The site on glycine cleavage system H protein, here from a crustacean, poses a mixed chemical problem. Nonpolar side chains lie among acidic groups, a lysine and exposed backbone, so a binder has to cover greasy surface without stranding the polar groups beside it.

Target sequence: MTHNLVCVRRIFASIIQTKSLGRLQEQRRSFTASSFLAARLFTPKHEWVDIDGKIGTVGISDHAQQSLGDIVYCQLPNAGQELSQSGECGALESVKAASEVYSPVSGKVIEKNSACEDSPGLINTSCYGEGWLFKIELAKPEETKELMSEEKYLEFLATQE

Starting 66-residue minibinder: SKQAAKDIIEAILLPIAKPKIREAKREFRAAGDNSPEAKAALNRRIRSLTRESRETYQELVRLVDQ

Two binder helices face the site: helix 1 meets the target's Asp70, Val72, Val95 and Lys96, while helix 2 meets its Tyr73, Glu93 and the loop around Val95. All structures and binding outcomes here are computational estimates, and none has been measured. Each variant is compared with the parent sequence, meaning the best design up to that point.

## L14F/I21L

On helix 1, Leu14 rests against target Asp70 and Val95, and Ile21 against Val72. In this variant, predicted recognition is far poorer than in the parent sequence. Phe14 lies on Val95 and Lys96, Leu21 keeps Val72, and the binder shifts, losing some contact with Glu93. The larger ring may force that shift, though neither mutation is isolated.

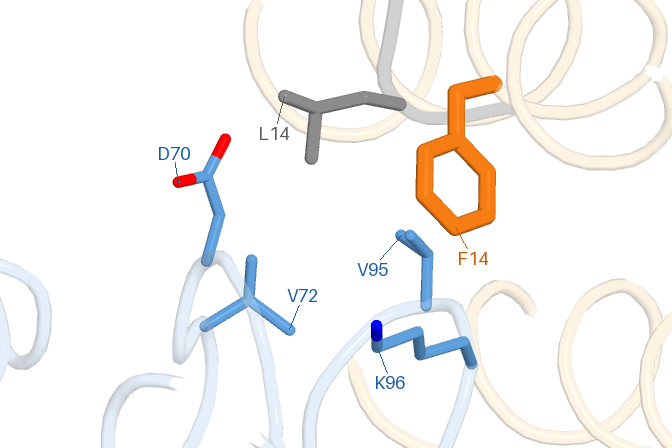
L14F near target Asp70, Val95 and Lys96, with the old side chain gray, the new one orange and target residues blue. Throughout, dashed lines are the polar contacts of just the one model drawn; the description keeps to bonds found in a majority of the models.

## L14F/Y57I

Leu14, touching target Asp70 and Val95, changes together with helix 2's Tyr57, which covers Lys96. The computed call is greatly weakened binding. The complex cannot be modelled with confidence, so there are no contacts to interpret.

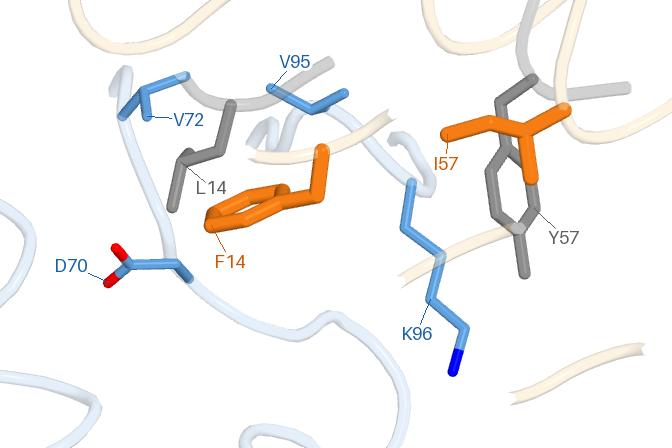
L14F/Y57I with target Asp70, Val72, Val95 and Lys96.

## L14N/N43S

Leu14 contacts target Asp70 and Val95, and Asn43 on helix 2 contacts Tyr73. Our model suggests that the pair enhances recognition, and it is carried forward. Asn14 keeps Val95, while Ser43 packs against Tyr73 and hydrogen-bonds to it. Small polar groups may suit these spots, but the credit is shared here.

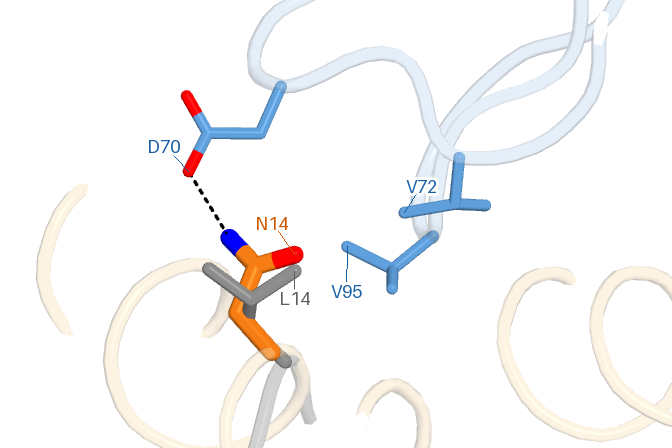
L14N beside target Asp70, Val72 and Val95.

## T56I

Thr56 on helix 2 has no lasting contact with the target. T56I is a predicted improvement and joins the parent sequence. Ile56 makes no steady contact either, so the interface offers no explanation.

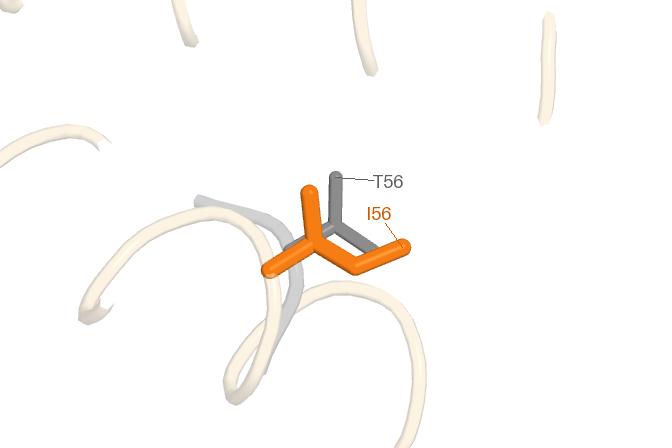
T56I, with no target residue close enough to draw.

## K18L

Lys18 on helix 1 lies against target Asp70 and Val72 and forms a salt bridge with Asp70. With K18L, modelled recognition is much poorer. Leu18 only grazes Val72 and Val95, and hydrogen bonds to Asp118 and Gln75 disappear elsewhere. Leucine probably lacks both the reach and the charge needed here.

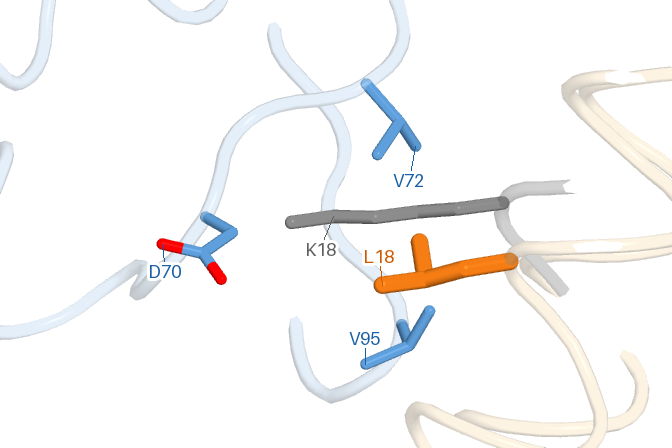
K18L near target Asp70, Val72 and Val95.

## N14L

Asn14, which touches target Val95, reverts to leucine. Binding is predicted to weaken. Leu14 regains Asp70, but binder Lys18 no longer packs there, so leucine may crowd the lysine's approach. This isolates a preference for asparagine over leucine.

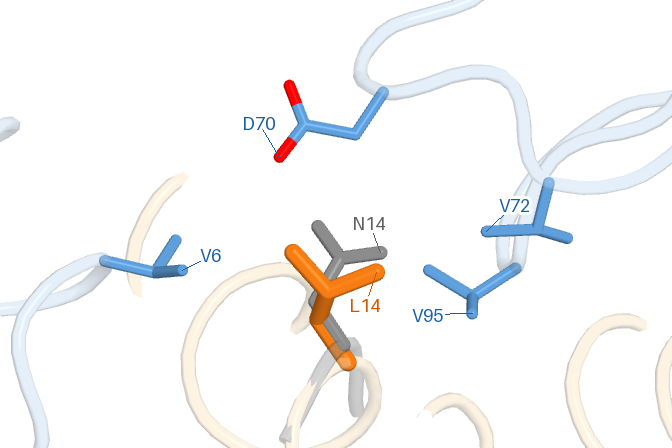
N14L near target Asp70, Val72 and Val95, with the old binder laid onto the new pose.

## S53L

Ser53 on helix 2 touches target Val95 and hydrogen-bonds to its backbone. Our model suggests that S53L hinders recognition. Leu53 still touches Val95 without that bond, but the binder moves and Glu10 loses its salt bridge to target Lys96. The space is probably too tight for leucine.

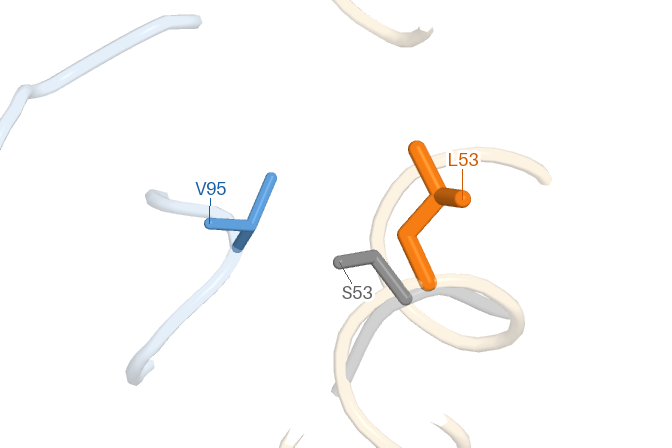
S53L beside target Val95.

## S43F/S53F

Ser43 sits against target Tyr73, and Ser53 bonds to the Val95 backbone. Replacing both gives a large predicted regression. Phe43 reaches Tyr73 and Gln75, and Phe53 lies on Val95, while binder Arg47 loses its hydrogen bond to Gln75. Bulk at either position could be responsible.

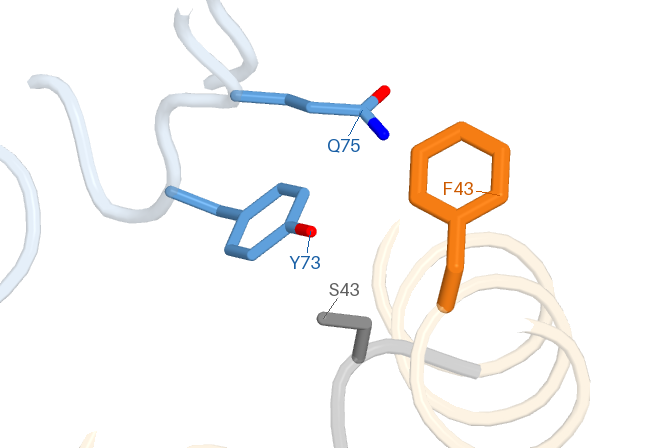
S43F beside target Tyr73 and Gln75.

## E10Q/N14Q

On helix 1, Glu10 forms a salt bridge with target Lys96, and Asn14 touches Val95. Computed recognition in this variant is far poorer. Gln10 merely brushes the target; Gln14 keeps Val95, but binder Leu13 loses it and Lys18 stops packing on Asp70. The missing charge and the longer amide may both contribute.

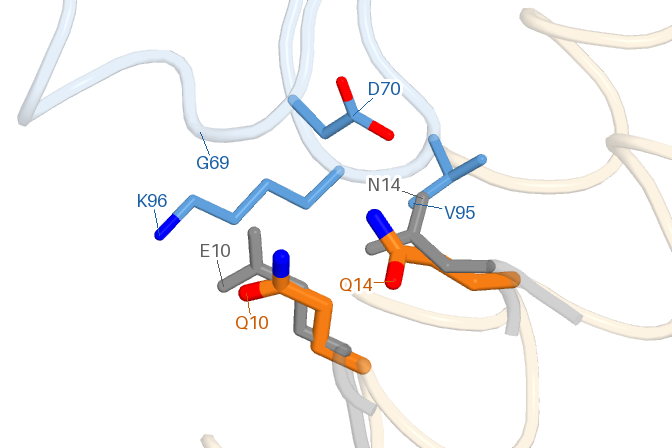
E10Q/N14Q near target Asp70, Val95 and Lys96.

## I46K

Ile46 on helix 2 packs against target Tyr73. The predicted call for I46K is weaker binding. Lys46 retains Tyr73 and bonds to the Glu117 backbone, but binder Ser43 leaves Tyr73 and other helix 2 contacts rearrange. A compact nonpolar group probably seats the ring better.

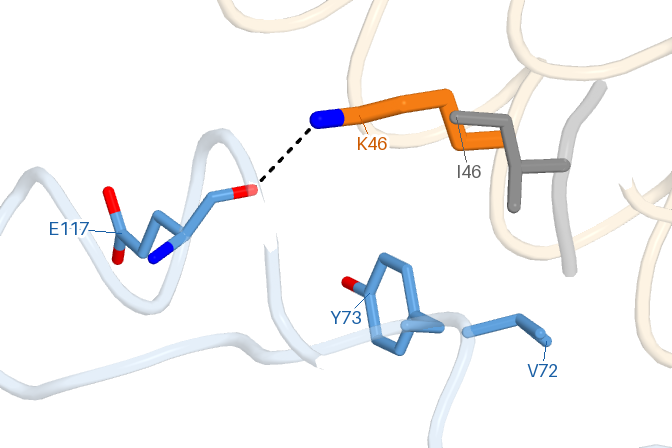
I46K near target Val72, Tyr73 and Glu117.

## S43R/T50A

Ser43 touches target Tyr73, and Thr50, further along helix 2, hydrogen-bonds to Glu93. Our model suggests that this pair severely hinders recognition. Arg43 adds bonds to the backbone of Cys74 and Glu117, Ala50 hardly reaches the target, and binder Leu13 and Asn14 lose Val95. The long arginine may disturb the fit, although it is not tested alone.

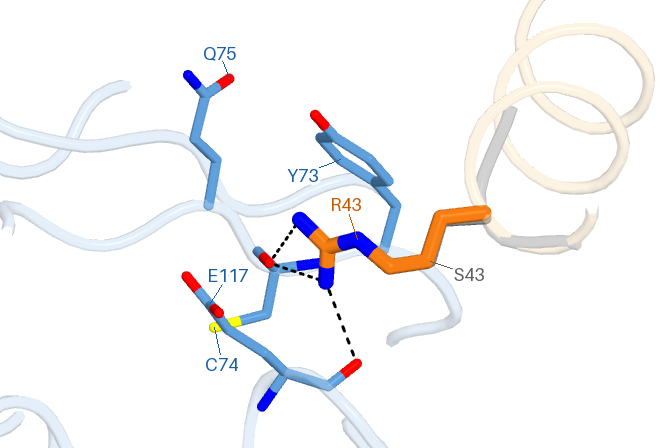
S43R near target Tyr73, Cys74, Gln75 and Glu117, with the old binder laid onto the new pose.

## T50V

Thr50 packs against target Glu93 and hydrogen-bonds to it. T50V brings essentially no predicted change and is not kept. Val50 settles on Val72 and Ser94, while binder Arg54 gains a bond to the Ser94 backbone. These contacts may offset the lost ones, which include Glu10's salt bridge and Ser53's backbone bond.

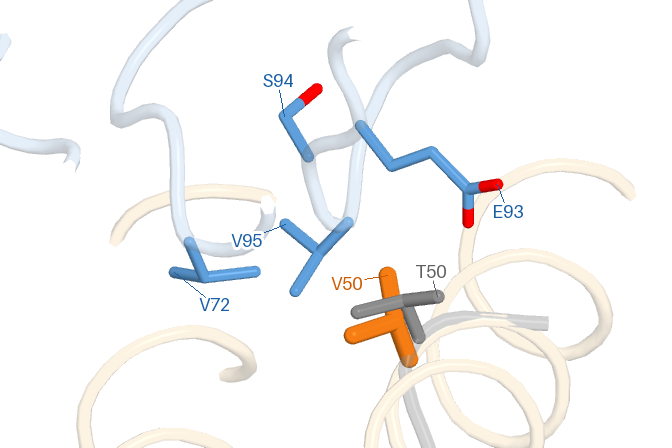
T50V near target Val72, Glu93 and Ser94, with the old binder laid onto the new pose.

## A4L/P15E

Neither Ala4 nor Pro15 on helix 1 steadily contacts the target. In this variant, predicted recognition is improved, and both mutations are carried forward. The new residues also lack steady contacts. Removing a proline could regularize the helix, but its effect cannot be separated from that of Leu4.

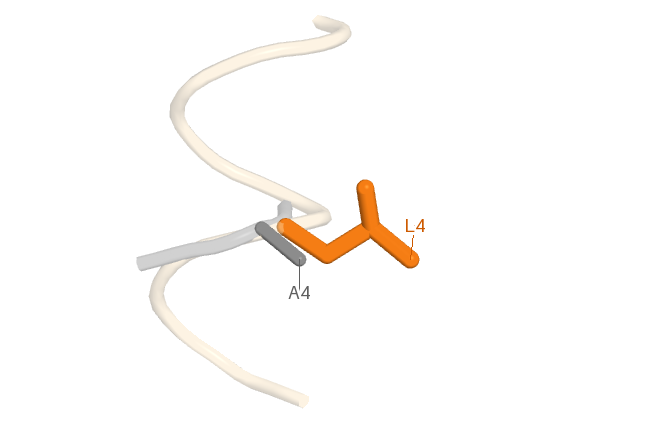
A4L, with no target residue close enough to draw.

## N14Q/R54V

Asn14 touches target Val95. Arg54 on helix 2 forms a salt bridge with Glu93, bonds backbone to backbone with Val95, and lies along Lys96, Ala97 and Ala98. Modelled binding is greatly weakened. Val54 keeps the backbone bond but loses Glu93 and Ala98; Gln14 bonds to Asp70, where Lys18 stops packing. Losing arginine's charge and length is a plausible cause, though Gln14 may share the blame.

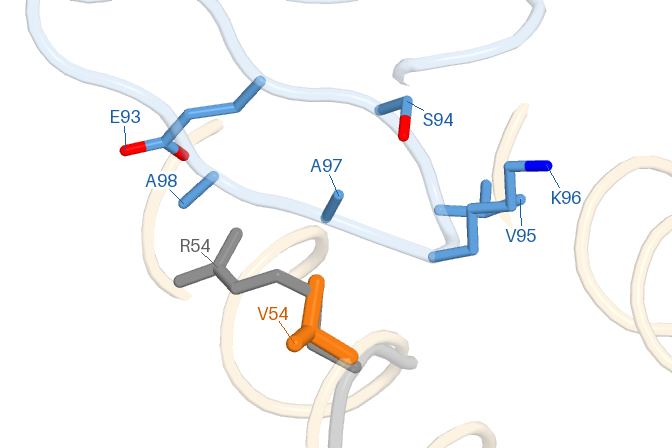
R54V with target Glu93 through Ala98.

## A17L/T50A

Ala17 on helix 1 just skims target Val95, and Thr50 bonds to Glu93. Our model suggests that the pair leaves recognition about the same, and the parent sequence stays. Leu17 reaches Val72, while Ala50 makes little contact. The added packing may compensate, or the threonine hydroxyl may simply be dispensable, as T50V implies.

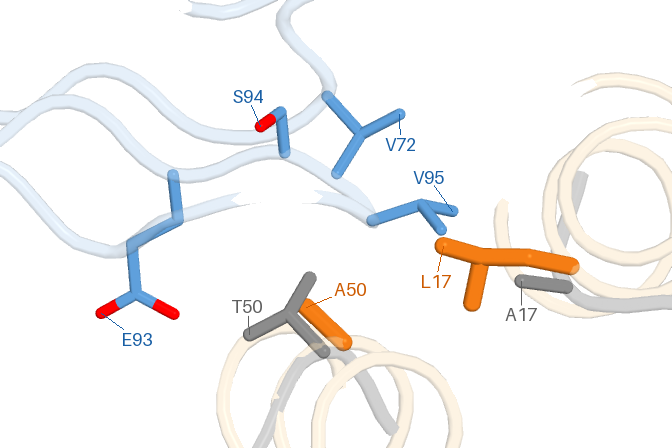
A17L/T50A near target Val72, Glu93, Ser94 and Val95.

## K25L/S53F

Lys25 on helix 1 bonds to the target's Asp118 backbone, and Ser53 to that of Val95. The result is a large computed regression. Leu25 has no steady contact, and Phe53 touches Val95 without a hydrogen bond. Crowding at 53 would fit the earlier variants, but the loss of Lys25 may also matter.

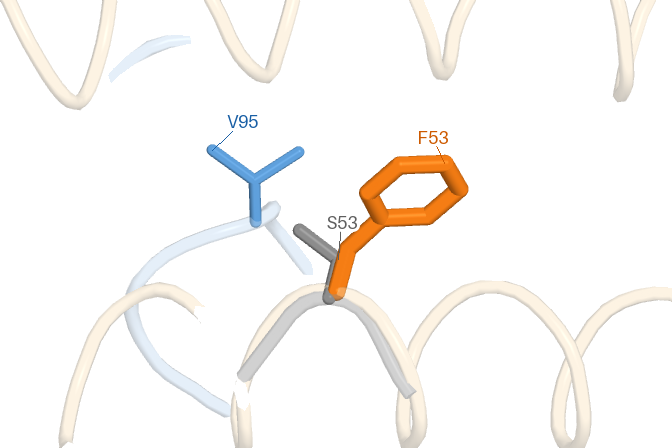
S53F beside target Val95, with the old binder laid onto the new pose.

## R47K

Arg47 on helix 2 packs against target Tyr73 and Glu93, hydrogen-bonds to Gln75 and forms a salt bridge with Glu93. With R47K, predicted recognition is poorer. Lys47 keeps Tyr73 and Gln75 but loses Glu93. Arginine's broad guanidinium group seems able to span partners that lysine cannot.

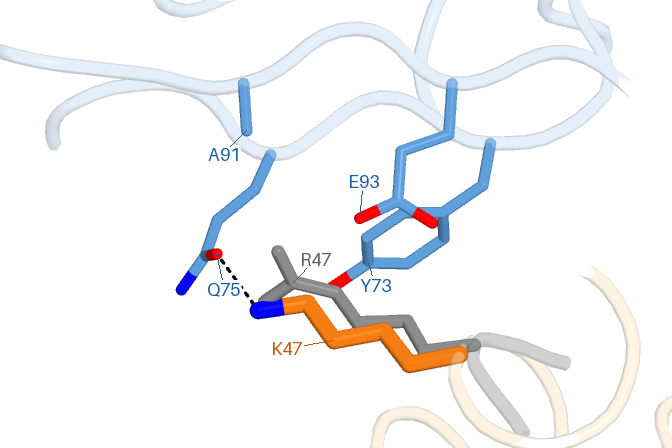
R47K near target Tyr73, Gln75, Ala91 and Glu93.

## What the target wants

The best design carries A4L/L14N/P15E/N43S/T56I. It is predicted to bind far better than the starting binder, with a confidently modelled interface.

Final sequence: SKQLAKDIIEAILNEIAKPKIREAKREFRAAGDNSPEAKAALSRRIRSLTRESREIYQELVRLVDQ

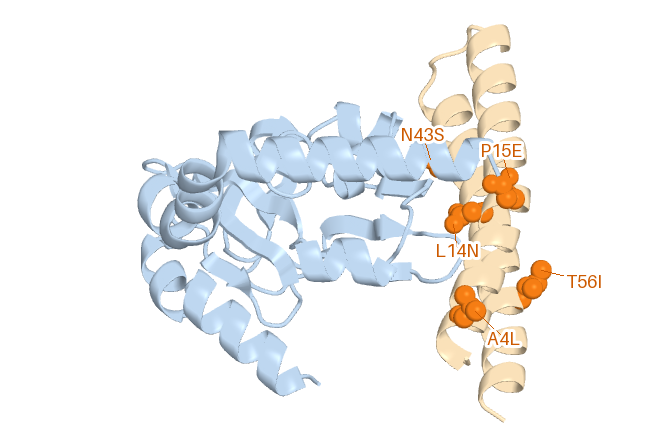
The final complex, with the target pale blue, the binder pale orange and side chains that differ from the start as orange spheres.

The predictions favor long, positively charged binder side chains opposite the target's acids: Lys18 at Asp70 and Arg47 at Glu93, where even lysine falls short. Arg54 at Glu93, Glu10 and Tyr57 at Lys96, and Lys25 at the Asp118 backbone also look worth keeping, though each is changed only in combination.

Nonpolar contact comes from binder Leu13, Ile21 and Ile46, against target Val95, Val72 and Tyr73 respectively. Small polar residues are favored at binder positions 14 and 53, beside Val95, and probably at 43, beside Tyr73. Position 50 tolerates valine, or alanine alongside Leu17. Changes away from the interface can also help, for reasons the contacts do not reveal.

The predictions argue against bulk at 14, 43 and 53, lysine at 46, and trading the charged contacts for aliphatic side chains.